# Designing an antibody Fv against a bacterial DUF1508 domain-containing protein

This site on a bacterial DUF1508 domain-containing protein posed a problem of mixed chemistry. Its mostly helical surface set aliphatic side chains among acidic and basic ones, so a binder had to cover nonpolar patches while accommodating charges that are costly to take out of water.

Target sequence: MSNGQYYFNLKASNGEVLVTSEGYTSKAGCMNGVDAVKINAVRGNQFIEKTSSNGKYYFNLKSQNGQIIATSQMYSNKNSMLGGIEAVRRYAPNARLDY

Starting Fv: VH: DVQLQESGPSLVKPSQTLSLTCSVTGDSVANSLNSWIRKFPGNRLEYMGYVFHKDYIDYNPSLKSRISITRDTSKNQYYLDLNSVTTEDTATYYCANTYFDYWGQGTLVTVSA VL: DIVLTQSPATLSVTPGNSVSLSCRASQSVNSDLHWYQQKSHESPRLLIKYASILESGIPSRFRGRGRGTRFRLSINSVETEDFGMYFCQQDYDSPFTFGGGTKLEIK

In silico complex, binder last:
Amino acid sequence: MSNGQYYFNLKASNGEVLVTSEGYTSKAGCMNGVDAVKINAVRGNQFIEKTSSNGKYYFNLKSQNGQIIATSQMYSNKNSMLGGIEAVRRYAPNARLDY
Amino acid sequence: DVQLQESGPSLVKPSQTLSLTCSVTGDSVANSLNSWIRKFPGNRLEYMGYVFHKDYIDYNPSLKSRISITRDTSKNQYYLDLNSVTTEDTATYYCANTYFDYWGQGTLVTVSA
Amino acid sequence: DIVLTQSPATLSVTPGNSVSLSCRASQSVNSDLHWYQQKSHESPRLLIKYASILESGIPSRFRGRGRGTRFRLSINSVETEDFGMYFCQQDYDSPFTFGGGTKLEIK
């Protein structure tokens, strides 16, 4: 943690990082964020599709109160981003989370 | 291979509580989204709710005052309780896992005096 | 609640012909629309997930398309085993909802 904050990653079974959490000021807060990712990945409307200023695609996962709890990697095309959303939704309940 | 099996009474009287059990093999209920869905006469399907990680629940608002979904991870089972039933609750009840990939065989519950 | 309207309610077809089934959502569900088959005395079976992704073990004659509010399920060259009920389902927002179904029957 270069800024004194805690982060976690959600990884697929092949080790690919699907999303990275927002930064947390405590380890306990980071652990609660893991649970939030699992719970909020169940509904499709918690995923916000976005484009960067350079035309890359990514998505945010938000909590029910609207706060962003995780952000995807950058994708070169929209279909890859949509595949990433599907992967998070399918694997989050059982995913191994890496701190 | 994930398998789900519903069990419970096939006949329940009006005003009573309908109680069903889903027994799961091939996966742990602790790690899955444990759902109940019912199918009415006339082929209408209704999502009822689920219990998930750390006992997080989601219920269909139409049932929220009457429904309880719980689990017992040591038995690898989860449960449906539906209070104050009427004949309109007559349906085939299914348990289903995460995103409804796997369904039980279904159990018909008739609510009749 | 997001209402899913399926049409037609019944579709009669001779085996070997192709069919297309419609599902319309009352508001956008992005791609969070899934298709199930249910034959008599069986549990529903997932066919298509996320509008267009074929579930493992499902024949390639099944194809899904759509995004937003309009979705279609196509069956190329219908086989006798394909007759039964077809339902669409959304998991975009709670409560999750199903369409009223389309019955595919022999002409």
């Amino acid at each position: 943690m270069s800024n004194g904050q805690y982060y976690f990653n959600l990884k697929a079974s092949n080790g690919e990082v699907l999303v990275t959490s927002e930064g947390y000021t405590s380890k306990a807060g980071c652990m609660n964020g893991v649970d939030a990712v699992k719970i909020n990945a169940v509904r499709g409307n918690q995923f916000i599709e976005k484009t960067s200023s350079n035309g890359k695609y990514y998505f945010n996962l938000k909590s029910q109160n609207g706060q962003i709890i995780a952000t995807s990697q950058m994708y070169s095309n929209k279909n890859s981003m949509l595949g990433g959303i599907e992967a998070v939704r399918r694997y989050a309940p059982n995913a191994r989370l890496d701190y | 291979d994930v398998q789900l099996q519903e069990s419970g009474p096939s006949l329940v009287k009006p005003s009573q509580t309908l109680s069903l059990t889903c027994s799961v093999t091939g996966d742990s209920v602790a790690n899955s989204l444990n759902s109940w869905i019912r199918k009415f006469p006339g082929n209408r399907l209704e999502y009822m709710g689920y219990v998930f990680h750390k006992d997080y629940i989601d219920y269909n608002p139409s049932l929220k005052s009457r429904i309880s979904i719980t689990r017992d991870t040591s038995k690898n089972q989860y449960y449906l309780d539906l209070n104050s039933v009427t004949t309109e609750d007559t349906a085939t009840y299914y348990c289903a896992n995460t995103y409804f990939d796997y369904w039980g065989q279904g159990t018909l519950v008739t609510v009749s005096a | 609640d997001i209402v899913l309207t399926q049409s037609p309610a019944t579709l009669s077809v001779t085996p070997g012909n192709s069919v297309s089934l419609s599902c319309r959502a009352s508001q956008s569900v992005n791609s969070d629309l899934h298709w199930y088959q249910q034959k008599s005395h069986e549990s529903p079976r997932l066919l298509i997930k996320y509008a267009s992704i074929l579930e493992s073990g499902i024949p390639s004659r099944f194809r899904g398309r759509g995004r937003g509010t309009r979705f279609r399920l196509s069956i190329n060259s219908v086989e006798t085993e394909d007759f039964g009920m077809y339902f669409c389902q959304q998991d975009y927002d709670s409560p999750f909802t199903f369409g009223g179904g389309t019955k595919l029957e022999i002409k």

All structures were modeled, so every effect on binding is a prediction rather than a measurement. Each step modified the best design so far, called the template. Numbering is sequential along each chain; binder residues are marked heavy-chain or light-chain, and unmarked residues are the target's.

## Step 1: heavy-chain Asp58Tyr; light-chain Tyr50Asp and Asp93Lys

Heavy-chain Asp58 formed a salt bridge with Arg43, light-chain Tyr50 lay against Glu86 and Arg89, and light-chain Asp93 hydrogen-bonded to Asn45. Replacing them was predicted to be strongly deleterious, and the template stayed. No reliable binding geometry emerged, but losing a salt bridge and placing a carboxylate near Glu86 were plausible costs.

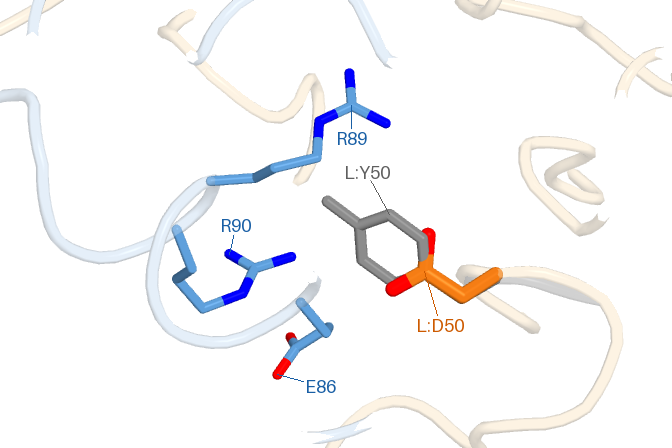
Light-chain Tyr50Asp is overlaid on the template's pose, with the old side chain gray, the new one orange, and target Glu86, Arg89 and Arg90 blue. Here and below, any dashes link polar atoms that lie close in one sampled model; the discussion ignores those that don't recur across predictions.

## Step 2: heavy-chain Leu33Phe and Tyr56His; light-chain Tyr92Asn

Heavy-chain Leu33 touched Val42, heavy-chain Tyr56 contacted Ile39 and Gln64, and light-chain Tyr92 made backbone hydrogen bonds with Gly44 and Asn45. The changes were predicted to destabilize the complex and were dropped. The variant could not be placed confidently, so crowding of Val42 by phenylalanine remained a guess.

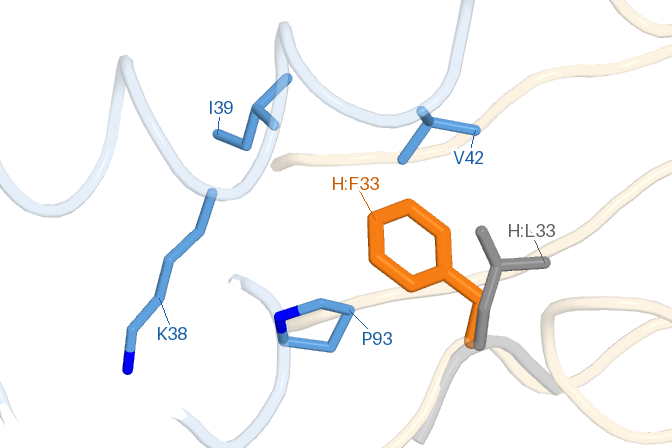
Heavy-chain Leu33Phe is overlaid on the template's pose near Lys38, Ile39, Val42 and Pro93.

## Step 3: heavy-chain Asn31Met; light-chain Asn30Arg

Heavy-chain Asn31 grazed Pro93 and Asn94, while light-chain Asn30 just reached Glu49. Their replacement was predicted to be neutral and was not kept. Methionine rested on Asn94, and arginine touched Leu82, bonded to the Gly44 and Phe47 backbones and paired with Glu49. Light-chain Arg67 lost its own Glu49 salt bridge, suggesting an exchange of partners with little net gain.

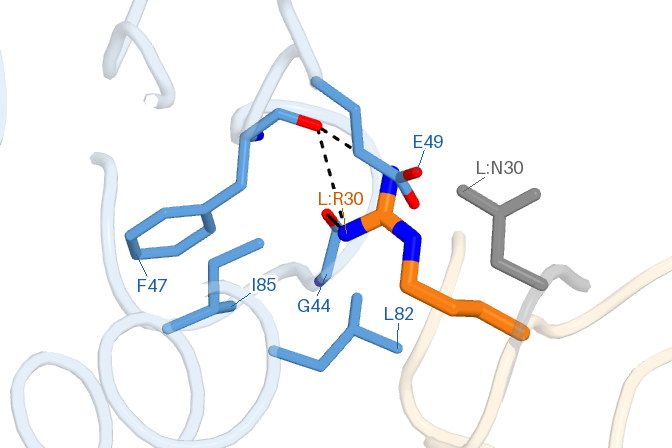
Light-chain Asn30Arg is shown with Gly44, Phe47, Glu49 and Leu82.

## Step 4: light-chain Asp93Gly and Ser94Asn

Light-chain Asp93 hydrogen-bonded to Asn45, and light-chain Ser94 lay against Arg43. The predicted effect was neutral, leaving the template unchanged. Asparagine kept the Arg43 contact, glycine only skimmed the target, and heavy-chain Tyr99 lost its packing against Arg89. The bond to Asn45 therefore seemed dispensable.

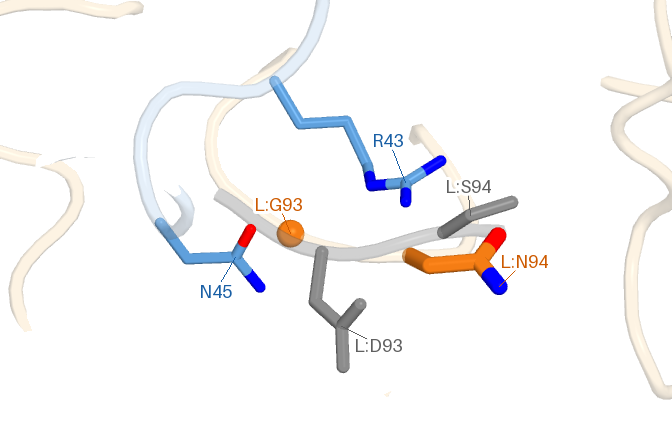
Light-chain Asp93Gly and Ser94Asn appear beside Arg43 and Asn45.

## Step 5: heavy-chain His53Asn and Tyr56Trp; light-chain Asp93Asn

Heavy-chain His53 hydrogen-bonded to Asp35 and touched Lys38, heavy-chain Tyr56 met Ile39 and Gln64, and light-chain Asp93 engaged Asn45. This combination was predicted to destabilize the complex severely and was discarded. No dependable pose resulted; asparagine may have fallen short of Asp35, or tryptophan may have been too bulky.

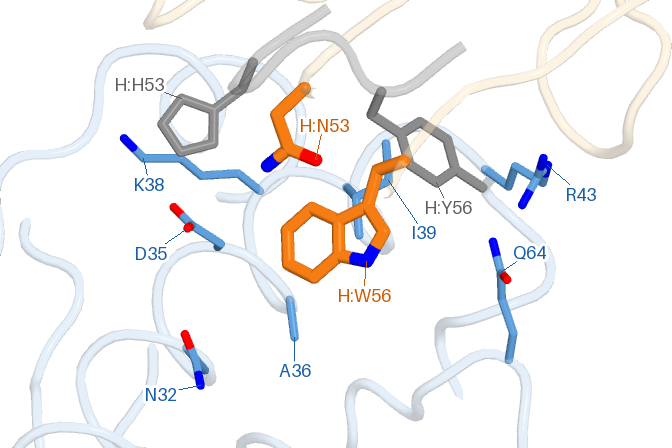
Heavy-chain Tyr56Trp and His53Asn are shown with Asp35, Lys38, Ile39 and Gln64.

## Step 6: heavy-chain Phe52Gly and Tyr99Phe; light-chain Tyr92Ser

Heavy-chain Phe52 covered Lys38, Ile39, Val42 and Pro93. Heavy-chain Tyr99 lay along Arg89 and Arg90, bonding to the Arg89 backbone, and light-chain Tyr92 held Gly44 and Asn45. Together the changes were predicted to be neutral and were not retained.

Glycine made no stable contact, phenylalanine kept the packing without the hydrogen bond, and serine preserved the backbone bonds, which need no ring. New contacts from light-chain Asp32 to Gly44 and light-chain Lys49 to Glu86 may have offset the losses.

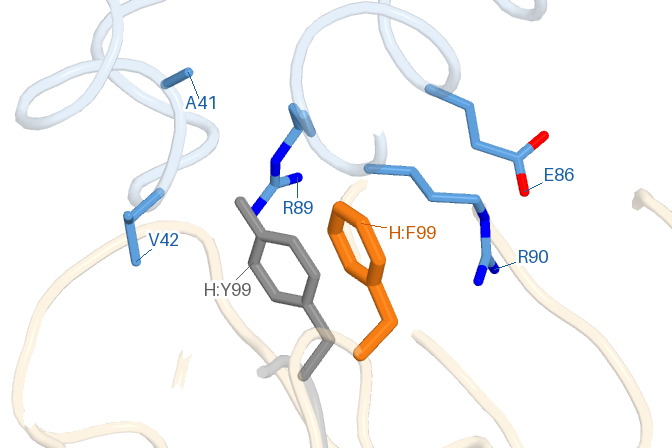
Heavy-chain Tyr99Phe is shown with Val42, Glu86, Arg89 and Arg90.

## Step 7: heavy-chain Phe52Ile and Phe100Tyr

Heavy-chain Phe52, in CDR-H2, spanned the patch around Ile39, whereas heavy-chain Phe100, in CDR-H3, had no consistent target contact. The pair of changes was predicted to be beneficial and entered the template.

Isoleucine kept only the Ile39 contact, while tyrosine lay against Arg90 and hydrogen-bonded to its backbone. Heavy-chain Asn31 also settled against Asn94, and light-chain Lys49 against Glu86. The added hydroxyl and a compact aliphatic fit could both have helped, but neither was tested alone.

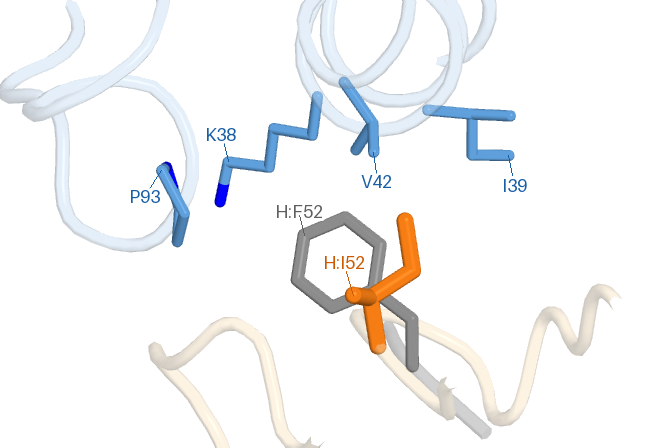
Heavy-chain Phe52Ile appears with Lys38, Ile39, Val42 and Pro93.

## Step 8: heavy-chain Asp58Tyr; light-chain Phe96Leu

Heavy-chain Asp58 paired with Arg43, and light-chain Phe96 covered Val42 and Arg43. A strongly deleterious effect was predicted, so the template stood. The pose was uncertain. Both variants carrying heavy-chain Asp58Tyr had now fared very poorly, casting suspicion on that change without isolating it.

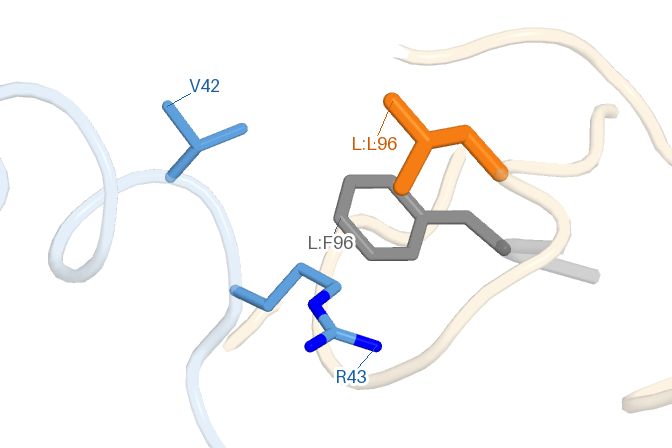
Light-chain Phe96Leu is shown beside Val42 and Arg43.

## Step 9: heavy-chain Tyr100Lys; light-chain Ser31Leu

Heavy-chain Tyr100 held the Arg90 backbone, and light-chain Ser31 brushed Leu82. The changes were predicted to be neutral and were set aside. Lysine scarcely reached Arg90, but leucine packed against Leu82, so a nonpolar gain perhaps balanced the lost bond, aided by a new one from light-chain Asn30 to Glu49.

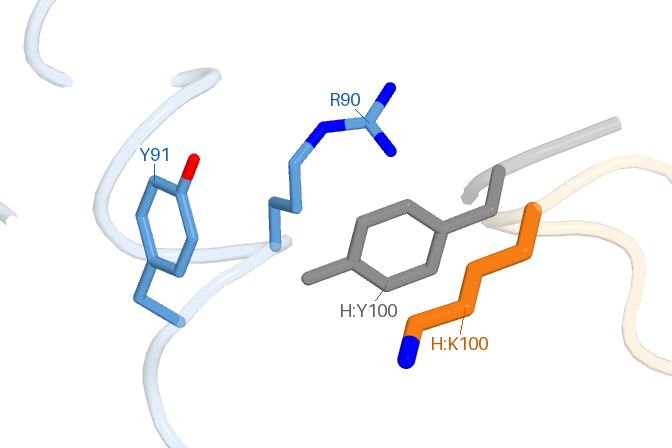
Heavy-chain Tyr100Lys appears with Arg90 and Tyr91.

## Step 10: heavy-chain Tyr100Val; light-chain Asp93Leu

Heavy-chain Tyr100 and light-chain Asp93 hydrogen-bonded to Arg90 and Asn45, respectively. The prediction was again neutral, and neither change was kept. Both aliphatic replacements made only glancing contact. Heavy-chain Tyr50 and heavy-chain Tyr56 gained hydrogen bonds to Arg43, possibly compensating.

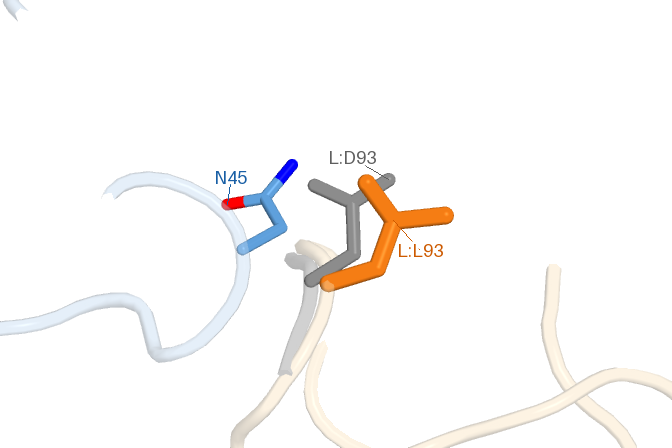
Light-chain Asp93Leu is shown beside Asn45.

## Step 11: heavy-chain Lys54Ile and Tyr100Leu; light-chain Phe96Tyr

Heavy-chain Lys54 formed a salt bridge with Asp35, heavy-chain Tyr100 engaged Arg90, and light-chain Phe96 covered Val42 and Arg43. These changes were predicted to be deleterious and were rejected.

Isoleucine touched Asp35 and Ile39, leucine had no lasting contact, and tyrosine added a bond to the Val42 backbone. Since other variants had tolerated losing heavy-chain Tyr100, likelier costs were depriving Asp35 of its countercharge or burying the new hydroxyl.

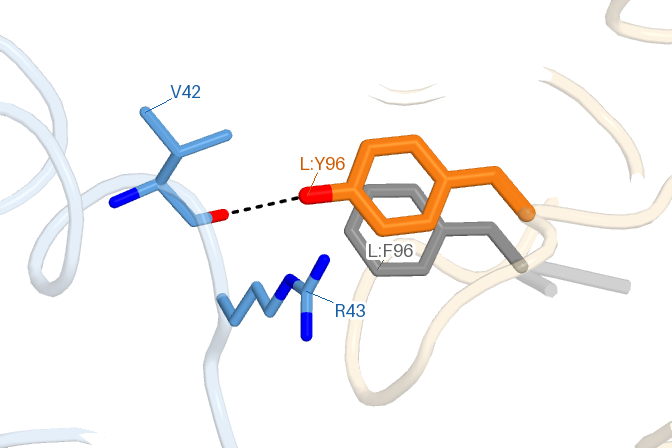
Light-chain Phe96Tyr appears with Val42 and Arg43.

## Step 12: heavy-chain Tyr100Lys; light-chain Tyr50Met and Tyr92Phe

Heavy-chain Tyr100 contacted Arg90, light-chain Tyr50 lay on Glu86 and Arg89, and light-chain Tyr92 held Gly44 and Asn45. Replacing all three was predicted to stabilize the complex, giving a new template.

Lysine packed against Arg90, methionine reached Ile85 and Glu86, and phenylalanine preserved its predecessor's contacts. Heavy-chain Tyr99 gained hydrogen bonds to Arg89 and Arg90. Flexible, nonpolar methionine may have suited Ile85, although its contribution could not be separated from the others.

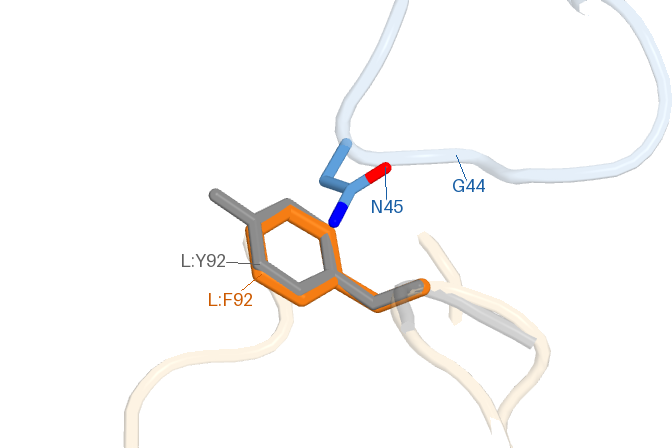
Light-chain Tyr92Phe is shown with Gly44 and Asn45.

## Step 13: heavy-chain Tyr56Met; light-chain Asp32Ser

Heavy-chain Tyr56 now touched Ile39 and bonded to Arg43, while light-chain Asp32 touched Gly44 and paired with Arg89. The changes were predicted to be neutral and were not adopted. Methionine kept the Ile39 contact, though heavy-chain Ile52 lost its own, and serine hardly reached the target. This salt bridge to Arg89 apparently was not essential.

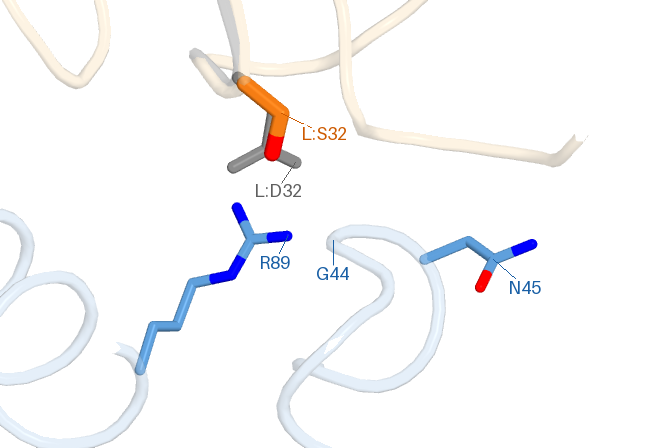
Light-chain Asp32Ser appears with Gly44, Asn45 and Arg89.

## Step 14: heavy-chain Tyr99Arg; light-chain Asp32Arg

Heavy-chain Tyr99 hydrogen-bonded with Val42, Arg89 and Arg90, and light-chain Asp32 still paired with Arg89. The two arginines were predicted to be beneficial and were carried forward.

Heavy-chain Arg99 packed against Arg89 and Pro93. Light-chain Arg32 bonded to the Val42 backbone and lay against Gly44 and Arg89. Heavy-chain Leu33 regained Val42, while light-chain Asp91 lost a backbone bond to Arg89. Arginines can stack and donate hydrogen bonds to carbonyls, which may have outweighed the like-charge repulsion, but the contacts did not fully explain the gain.

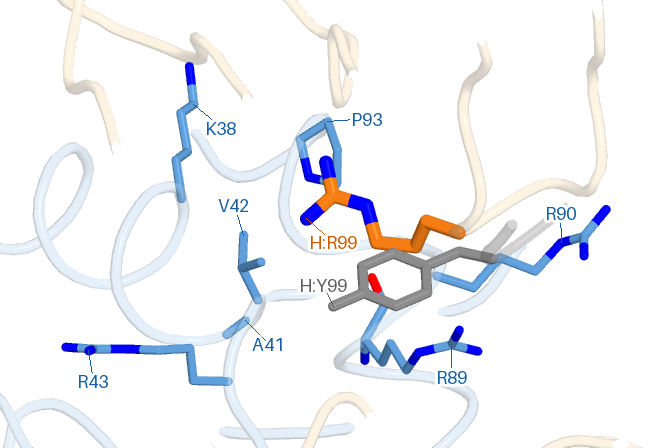
Heavy-chain Tyr99Arg is shown with Val42, Arg89, Arg90 and Pro93.

## Step 15: light-chain Ser31Gly and Asp91Arg

Light-chain Ser31 grazed Leu82, and light-chain Asp91 made a backbone bond with Gly44 and a salt bridge with Arg89. The changes were predicted to destabilize the complex greatly and were dropped. No trustworthy pose emerged. Charge reversal probably removed a counterweight to the clustered arginines, though glycine might also have loosened CDR-L1.

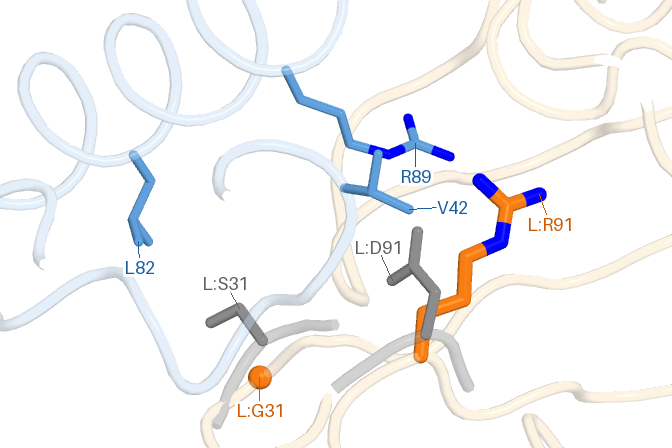
Light-chain Asp91Arg and Ser31Gly are overlaid on the template's pose near Val42, Leu82 and Arg89.

## The resulting design

The best design came from step 14 and was predicted to be far better than the start. It carried heavy-chain Phe52Ile, Tyr99Arg and Phe100Lys, and light-chain Asp32Arg, Tyr50Met and Tyr92Phe.

Final Fv: VH: DVQLQESGPSLVKPSQTLSLTCSVTGDSVANSLNSWIRKFPGNRLEYMGYVIHKDYIDYNPSLKSRISITRDTSKNQYYLDLNSVTTEDTATYYCANTRKDYWGQGTLVTVSA VL: DIVLTQSPATLSVTPGNSVSLSCRASQSVNSRLHWYQQKSHESPRLLIKMASILESGIPSRFRGRGRGTRFRLSINSVETEDFGMYFCQQDFDSPFTFGGGTKLEIK

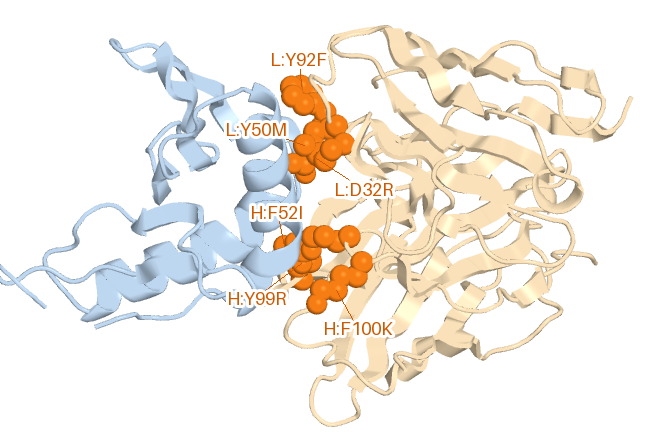
The final complex shows the target in pale blue, the binder in pale orange, and side chains differing from the start as orange spheres.

## What the predictions favored

The predictions favored nonpolar cover for Ile39 and Val42, supplied by heavy-chain Leu33, Tyr50, Ile52 and Tyr56 and by light-chain Phe96, with light-chain Met50 against Ile85. Asp35 was best served by polar or basic neighbors, heavy-chain His53 and Lys54, and Glu86 paired with light-chain Lys49. Gly44 and Asn45 were held through the backbone of light-chain positions 91 and 92. Around Arg89, the favored arrangement combined heavy-chain Arg99 and light-chain Arg32 with acidic light-chain Asp91.

Heavy-chain position 100 and light-chain position 93 tolerated varied side chains. The main changes to avoid, all inferred from combined substitutions, were a positive charge at light-chain 91, removal of the polar partners of Asp35, larger rings at heavy-chain 33 or 56, and heavy-chain Asp58Tyr, although that aspartate's salt bridge was absent from the final model.